Engineer: What is the target, and where does the binder sit?

Analyst: It is a bacterial thioredoxin-dependent peroxiredoxin, an enzyme that reduces peroxides. The site is mostly loops, plus the start of a helix and one strand residue. All structures and outcomes here are computed predictions, unconfirmed by experiment.

Engineer: The target sequence is: MARGTRGIGAGDTAPDFTLPDQSGNRVRLRDRLGERVVVLYFYPKDDTPGCTAEACAFRDSHEVFAEAGAEVIGISSDSVDRHAAFAGRHELPFTLLSDKGGAVRKDYGVPSVLGLLPGRVTYVIDRQGTVRHVFNSMTVIDKHVKEALSVVRDLAAVED

The starting design, a 64-residue minibinder, is: GFQKYLDAAKRLKRENAGSPFKTNILARFIEQIRAFMAKGGRTAEEEARTAREYKYALMLIKIV

A model of the two together, with the target as the first chain:
């Protein structure tokens, strides 16, 4: 366990993991960070209204994230097959990772509500694997995207 | 009392019968509420905190 009673924060090393994406391919975080900044967002469940709105908001900003040198990756405990259906239904152009059992969610210390409802937290992770931004909110969906994009742009400006 | 939170959770569970995700969460929430209601020695501070947590959980389950 990386942190006792608190989750991963800005300045921390992002815990590594390898998880299957919606096509069944194994994705390792550190392999993706060699190319791009990663916007990693944890969400409760495919196809619920809030999670759908969040995924669609990230989709609608997909090109601006890519232009700024960032890859968006979503993660929940839904199966590979559920992720494939969710991504297909909403034309999601980014990776969804299946964290069955929630081991990666626990490594990051993503909180739950009363132990019942998994949390909603977005991390921006730089190419060195350092967390540069954390935003935790179950309700302010648009801020997950807006703040992540702002941080990604700031990081891109410094890399010159 | 806490009967209103139990009643609200039961109502929300019925309203969301088409969502196994929500109904599973709400069944577990109902059991937590029942356990808290049955607990002896609750302080006023504990009850106030728990009421705030239950209101928040009900709202979040609706909108997730």
């Amino acid at each position: 366990m990386a942190r006792g009673t608190r989750g991963i924060g800005a300045g921390d090393t992002a815990p590594d993991f390898t998880l299957p994406d919606q096509s069944g391919n194994r994705v390792r975080l550190r392999d993706r960070l060699g190319e791009r900044v990663v916007v990693l967002y944890f969400y409760p469940k495919d196809d619920t209204p809030g999670c759908t709105a969040e995924a669609c908001a990230f989709r609608d900003s997909h090109e601006v994230f890519a232009e700024a040198g960032a890859e968006v990756i979503g993660i929940s405990s839904d199966s590979v097959d559920r992720h494939a259906a969710f991504a297909g239904r909403h034309e999601l152009p980014f990776t969804l990772l299946s964290d069955k059992g929630g081991a990666v969610r626990k490594d990051y210390g993503v909180p739950s509500v009363l132990g019942l409802l998994p949390g909603r937290v977005t991390y921006v992770i730089d190419r060195q694997g350092t967390v540069r931004h954390v935003f935790n909110s179950m309700t302010v969906i648009d801020k997950h995207v807006k703040e992540a994009l702002s941080v990604v742009r700031d990081l891109a400006a410094v890399e010159d | 009392g806490f009967q209103k939170y139990l009643d609200a959770a039961k109502r929300l569970k019925r309203e969301n019968a088409g969502s196994p995700f929500k109904t599973n969460i709400l069944a577990r929430f109902i059991e937590q509420i029942r356990a808290f209601m049955a607990k002896g020695g609750r302080t006023a501070e504990e009850e106030a905190r728990t009421a705030r947590e239950y209101k928040y959980a009900l709202m979040l389950i609706k909108i997730v």

How do they meet?

Analyst: The binder's second and third helices contact the target loop running from Val113 to Pro118. The third also reaches target Met138 and Thr139, and the binder's C-terminus lies by the stretch from Pro44 to Cys51. This design is the first incumbent, the best so far, against which a variant is compared.

Engineer: Take Val64Ser. The binder's terminal valine rests against target Pro44, Thr48 and Leu117, while its backbone hydrogen-bonds to Thr48, Gly50 and Cys51.

Analyst: The variant ranks worse. Serine only grazes Thr48, Pro49 and Leu117, and those hydrogen bonds disappear, although binder Tyr56 gains contact with Val113. Valine's nonpolar branches probably hold the terminus where its backbone can bond.

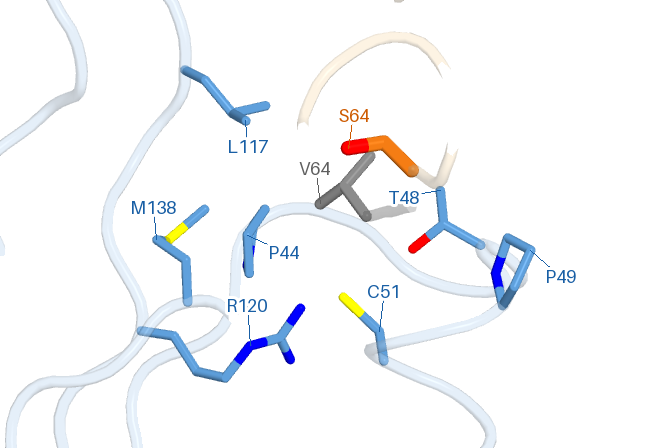
Val64Ser near target Pro44, Thr48, Cys51 and Leu117, with the old side chain gray, the new one orange and target residues blue. These views use one predicted model apiece and draw its polar contacts as dashes; a bond that most other predictions lack is treated as absent in the text.

Engineer: What about Phe21Trp, in the second helix? The phenylalanine touches target Lys45, Thr48 and Leu117.

Analyst: This swap is predicted to improve binding, and the variant becomes the incumbent. Tryptophan keeps Lys45 and Leu117 and trades Thr48 for Pro44. Binder Leu60 now reaches Leu117, and the Val64 backbone bonds to target Arg120. The broader ring likely covers this nonpolar patch more fully.

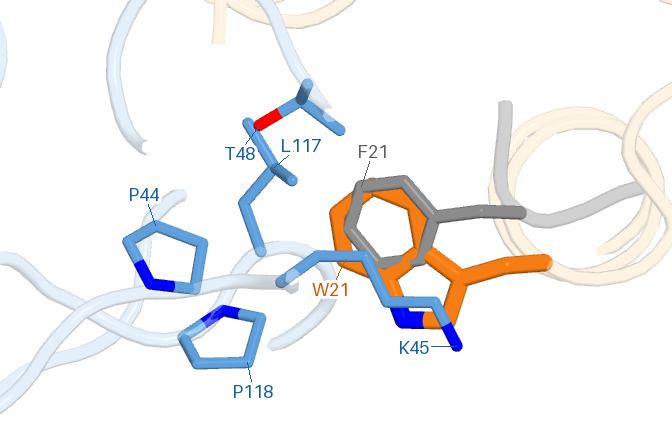
Phe21Trp beside target Pro44, Lys45, Thr48 and Leu117.

Engineer: And Trp21Asp, putting a negative charge where that ring meets Pro44, Lys45 and Leu117?

Analyst: It ranks far worse. Aspartate forms salt bridges with target Lys45 and Arg82 but leaves Pro44 and Leu117. Binder Ile25 picks up Leu117, while Gln32 and Val64 lose contacts. Exposed charge pairs compete with water and apparently cannot replace the ring's nonpolar burial.

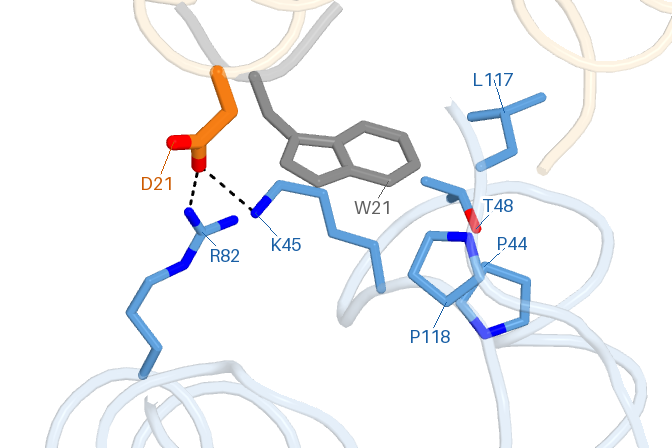
Trp21Asp with target Pro44, Lys45, Arg82 and Leu117.

Engineer: Binder Phe29, also in the second helix, lies against target Leu114 and Leu116. How does Phe29Ile fare?

Analyst: It ranks about level, so the incumbent stays. Isoleucine keeps only Leu114. Binder Ala57 gains contact with that leucine, while Gln32, Glu53 and Val64 each lose a contact. The contacts don't explain why these losses cost so little.

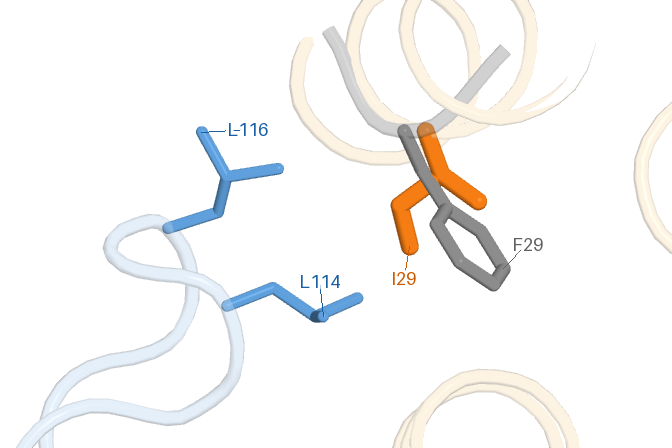
Phe29Ile next to target Leu114 and Leu116.

Engineer: Nearby, binder Ile25 only brushes target Leu116 and Leu117. What does Ile25Leu do?

Analyst: Predicted binding is essentially unchanged, and isoleucine remains. Leucine settles against both target leucines, but binder Trp21 loses Pro44. The gain and the loss may cancel.

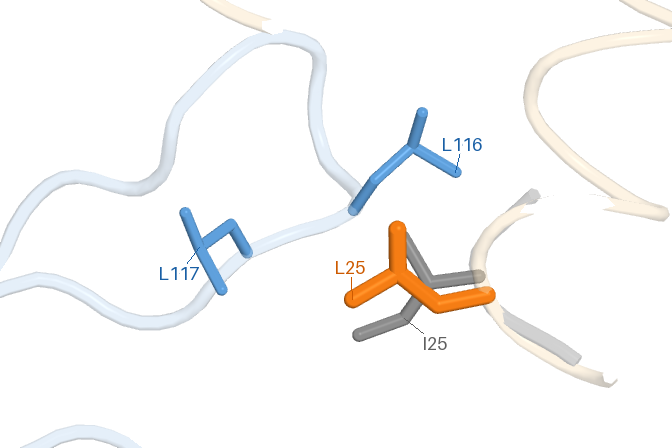
Ile25Leu facing target Leu116 and Leu117.

Engineer: Consider Arg28Ile on the same helix. The arginine hydrogen-bonds to the backbone of target Gly115 and leans on Leu116.

Analyst: That swap is predicted to impair binding. Isoleucine still meets Leu116, but its side chain cannot hydrogen-bond. Binder Val64 also loses its Leu117 contact and its bond to Arg120. Arginine's reach and polar tip may help position the helix, though the distant losses blur the cause.

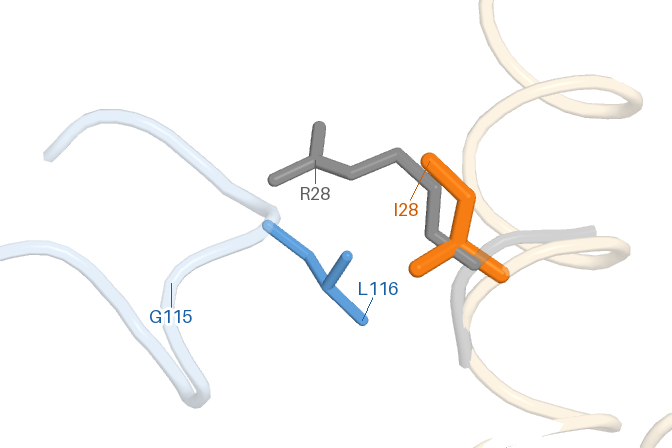
Arg28Ile by target Gly115 and Leu116.

Engineer: At the end of the third helix, the incumbent's Ile63 makes just a backbone hydrogen bond to target Gly50. What about Ile63Phe?

Analyst: The ranking hardly moves, and the swap is not kept. The bond survives, and the ring adds contacts with target Gly50, Thr139 and Ile141. Binder Ile25 gains Leu117, while Val64 loses its Arg120 bond. Extra surface at this edge seems to bring no net benefit.

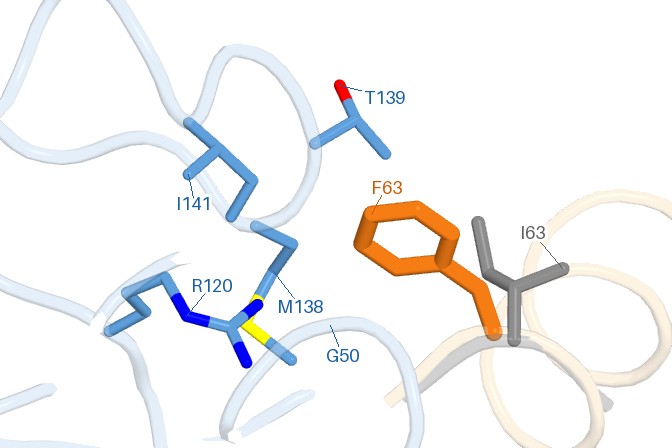
Ile63Phe among target Gly50, Thr139 and Ile141.

Engineer: Trp21Gln puts a neutral polar side chain in place of the ring touching target Pro44, Lys45 and Leu117. How does it compare?

Analyst: It ranks far worse than the incumbent. Glutamine touches only Lys45, and binder Val64 loses its bond to Arg120. Since aspartate and glutamine both do badly, while phenylalanine trails tryptophan, the likely requirement is broad nonpolar surface.

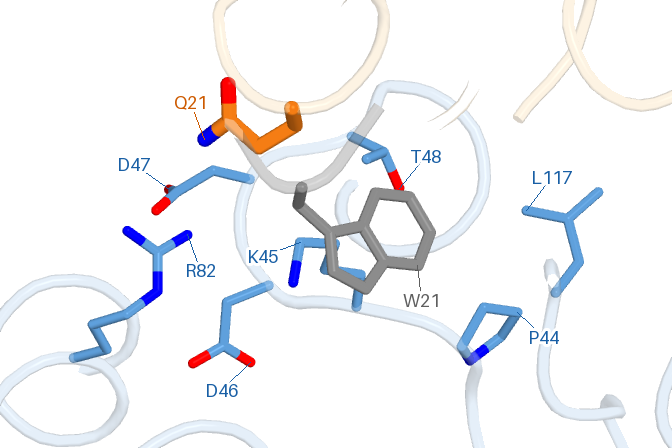
Trp21Gln near target Pro44, Lys45 and Leu117.

Engineer: In the third helix, binder Ala57 scarcely reaches target Val113 and Leu114. What happens with Ala57Phe?

Analyst: The variant ranks better and takes over as the incumbent, carrying both Trp21 and Phe57. The new ring nestles against Val113, Leu114 and Leu116, with no contacts lost elsewhere. It probably fills space that alanine leaves empty, shielding three nonpolar side chains from water.

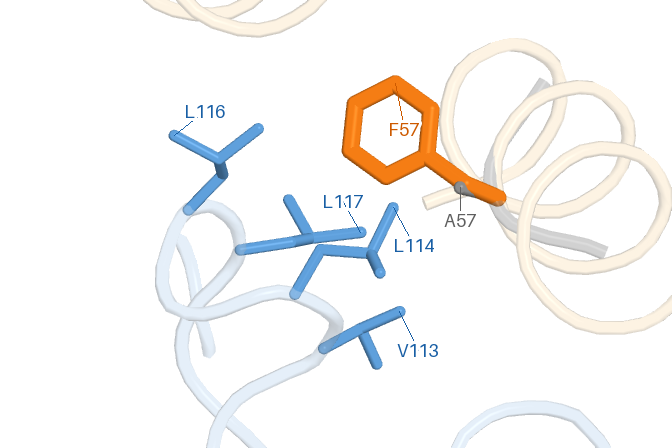
Ala57Phe with target Val113, Leu114 and Leu116.

Engineer: And a ring at the terminus, Val64Tyr? Valine now touches target Pro44, Thr48 and Leu117, with backbone bonds to Thr48, Gly50, Cys51 and Arg120.

Analyst: This is predicted to impair binding severely. Tyrosine keeps the side-chain contacts, adds Met138 and hydrogen-bonds to Arg120, yet all the terminal backbone bonds vanish, as does binder Ile63's bond to Gly50. The bulky ring probably displaces the backbone. Serine also loses the terminal bonds, which suggests that valine's size and shape suit this spot.

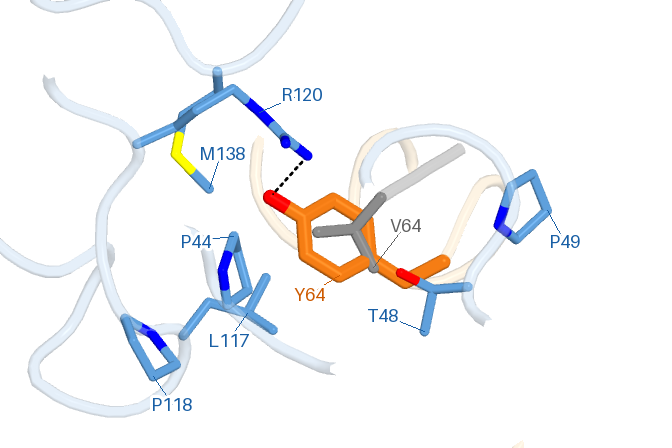
Val64Tyr amid target Pro44, Thr48, Leu117, Arg120 and Met138.

Engineer: Binder Leu60, in the third helix, contacts target Val113, Leu117 and Met138. How about Leu60Lys?

Analyst: It ranks worse. Lysine keeps Met138 and reaches Thr139, but gives up Val113 and Leu117. Binder Ile25 gains Leu116, while Ile63 loses its Gly50 bond. A charged tip prefers water, so lysine likely turns away from the nonpolar patch that leucine covers.

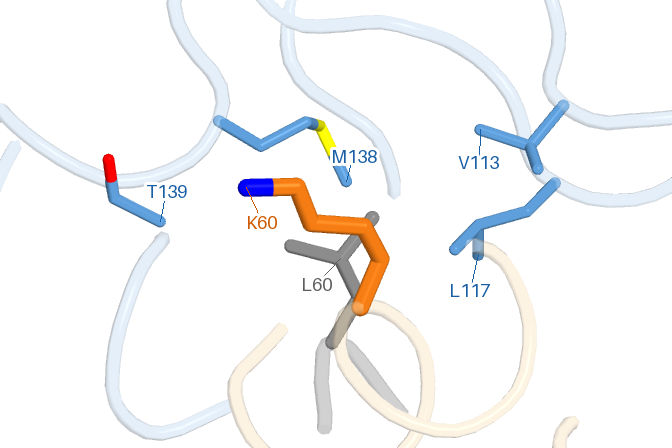
Leu60Lys beside target Val113, Leu117, Met138 and Thr139.

Engineer: Binder Tyr54, on that helix too, touches only target Leu114. What does Tyr54Ala do?

Analyst: The swap is predicted to impair binding. Alanine makes no lasting contact with the target, presumably because a methyl group is too short to cover Leu114.

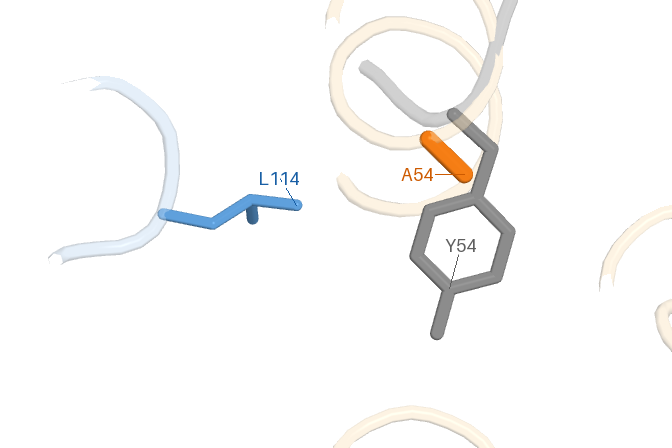
Tyr54Ala opposite target Leu114.

Engineer: And Tyr54Trp, enlarging the ring that meets Leu114?

Analyst: It ranks about the same as the incumbent, which stays. Tryptophan also touches Leu114 alone, so its additional surface apparently finds nothing more to cover.

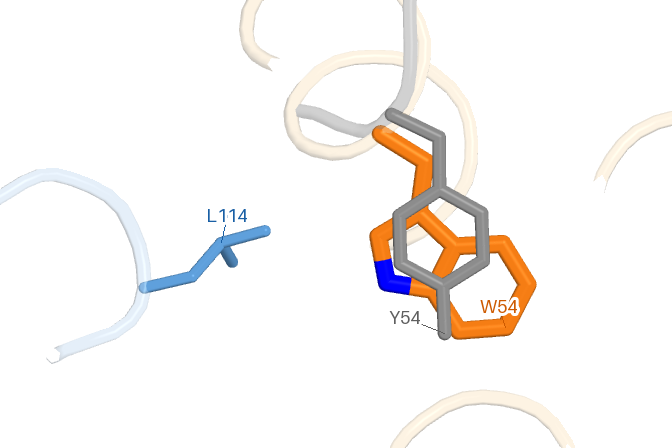
Tyr54Trp alongside target Leu114.

Engineer: Ile63Asp introduces a charge at the binder position whose backbone bonds to target Gly50. What follows?

Analyst: Predicted binding holds steady, and Ile63 is retained. Aspartate preserves the bond and touches target Pro49. With isoleucine, phenylalanine and aspartate ranking alike, this position probably contributes mainly through its backbone.

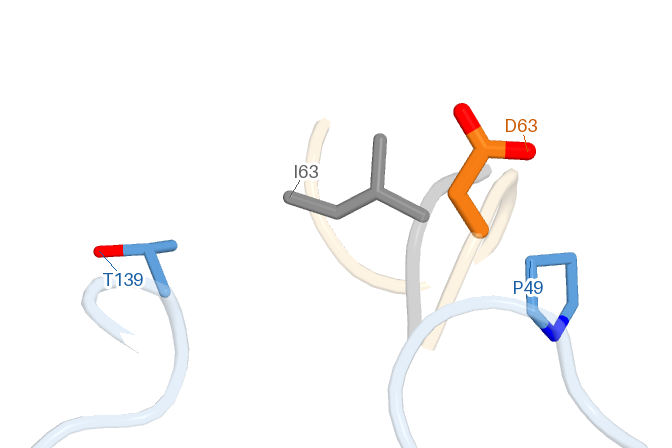
Ile63Asp near target Pro49 and Thr139.

Engineer: Tyr54Phe removes the hydroxyl from the binder ring lying on target Leu114. Does that matter?

Analyst: The two rank much the same, so tyrosine stays. Phenylalanine keeps the Leu114 contact. All three aromatics perform similarly and alanine falls behind, suggesting that covering the leucine counts and the hydroxyl is dispensable.

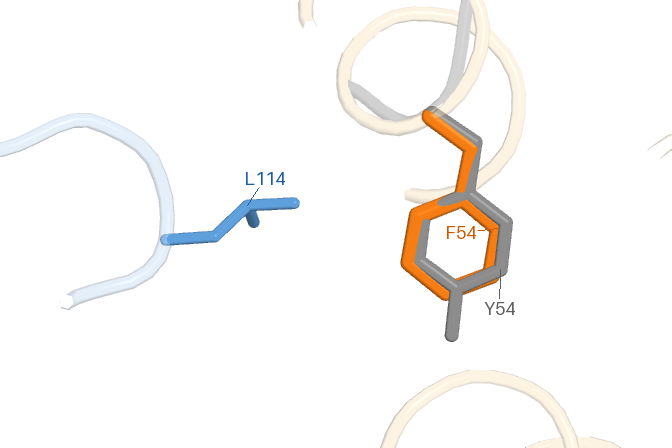
Tyr54Phe against target Leu114.

Engineer: Its neighbor, binder Glu53, also touches target Leu114. What about Glu53Asp?

Analyst: There is no appreciable change in rank, and glutamate is kept. Aspartate still reaches Leu114 and carries the same charge, so the extra carbon seems unimportant.

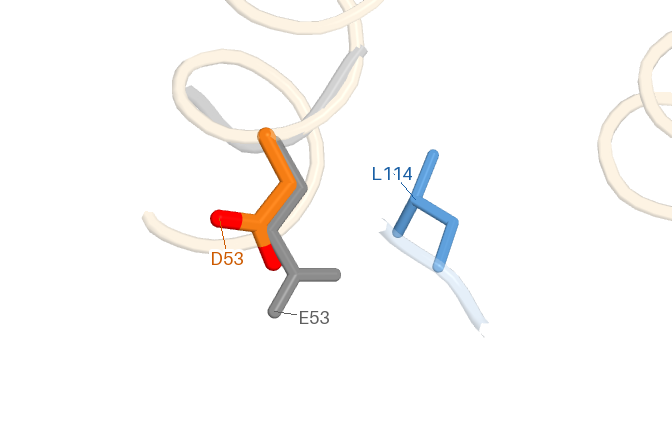
Glu53Asp next to target Leu114.

Engineer: Which design comes out best overall?

Analyst: The one carrying Phe21Trp and Ala57Phe. It ranks far better than the start, and its interface is predicted with confidence.

Its sequence is: GFQKYLDAAKRLKRENAGSPWKTNILARFIEQIRAFMAKGGRTAEEEARTAREYKYFLMLIKIV

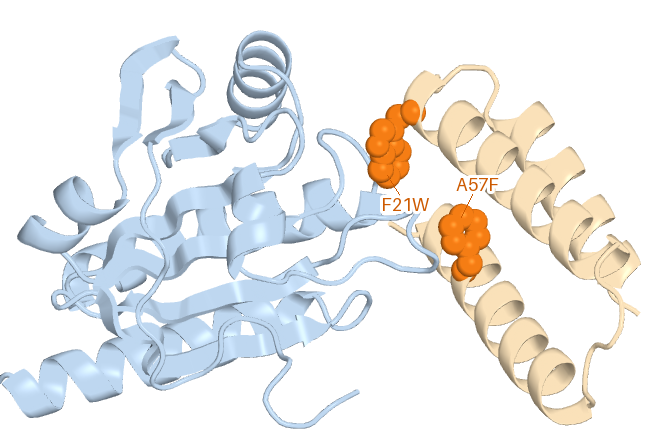
The whole final complex, with the target pale blue, the binder pale orange and the side chains that differ from the start, Trp21 and Phe57, as orange spheres.

Engineer: So what does this target want from a binder?

Analyst: The predictions favor nonpolar cover for the target's Val113, Leu114, Leu116 and Leu117. On the binder, that means phenylalanine at 57, leucine at 60, an aromatic ring at 54, and tryptophan at 21, spanning from Leu117 to Pro44 and Lys45. They also favor a compact valine at 64, with its backbone bonded to target Thr48, Gly50, Cys51 and Arg120.

Arginine is preferred over isoleucine at binder position 28, although in the final model it touches Leu116 without the Gly115 bond. Binder Gln32 bonds to the Leu114 backbone, but no variant tests it. Positions 25, 29 and 53 accept the conservative swaps tried, and 63 tolerates very different side chains.

The predictions argue against small polar or charged replacements at 21, lysine at 60, alanine at 54, and either serine or tyrosine at 64. A new salt bridge or added contact is not expected to help if it costs the nonpolar cover or the terminal backbone bonds.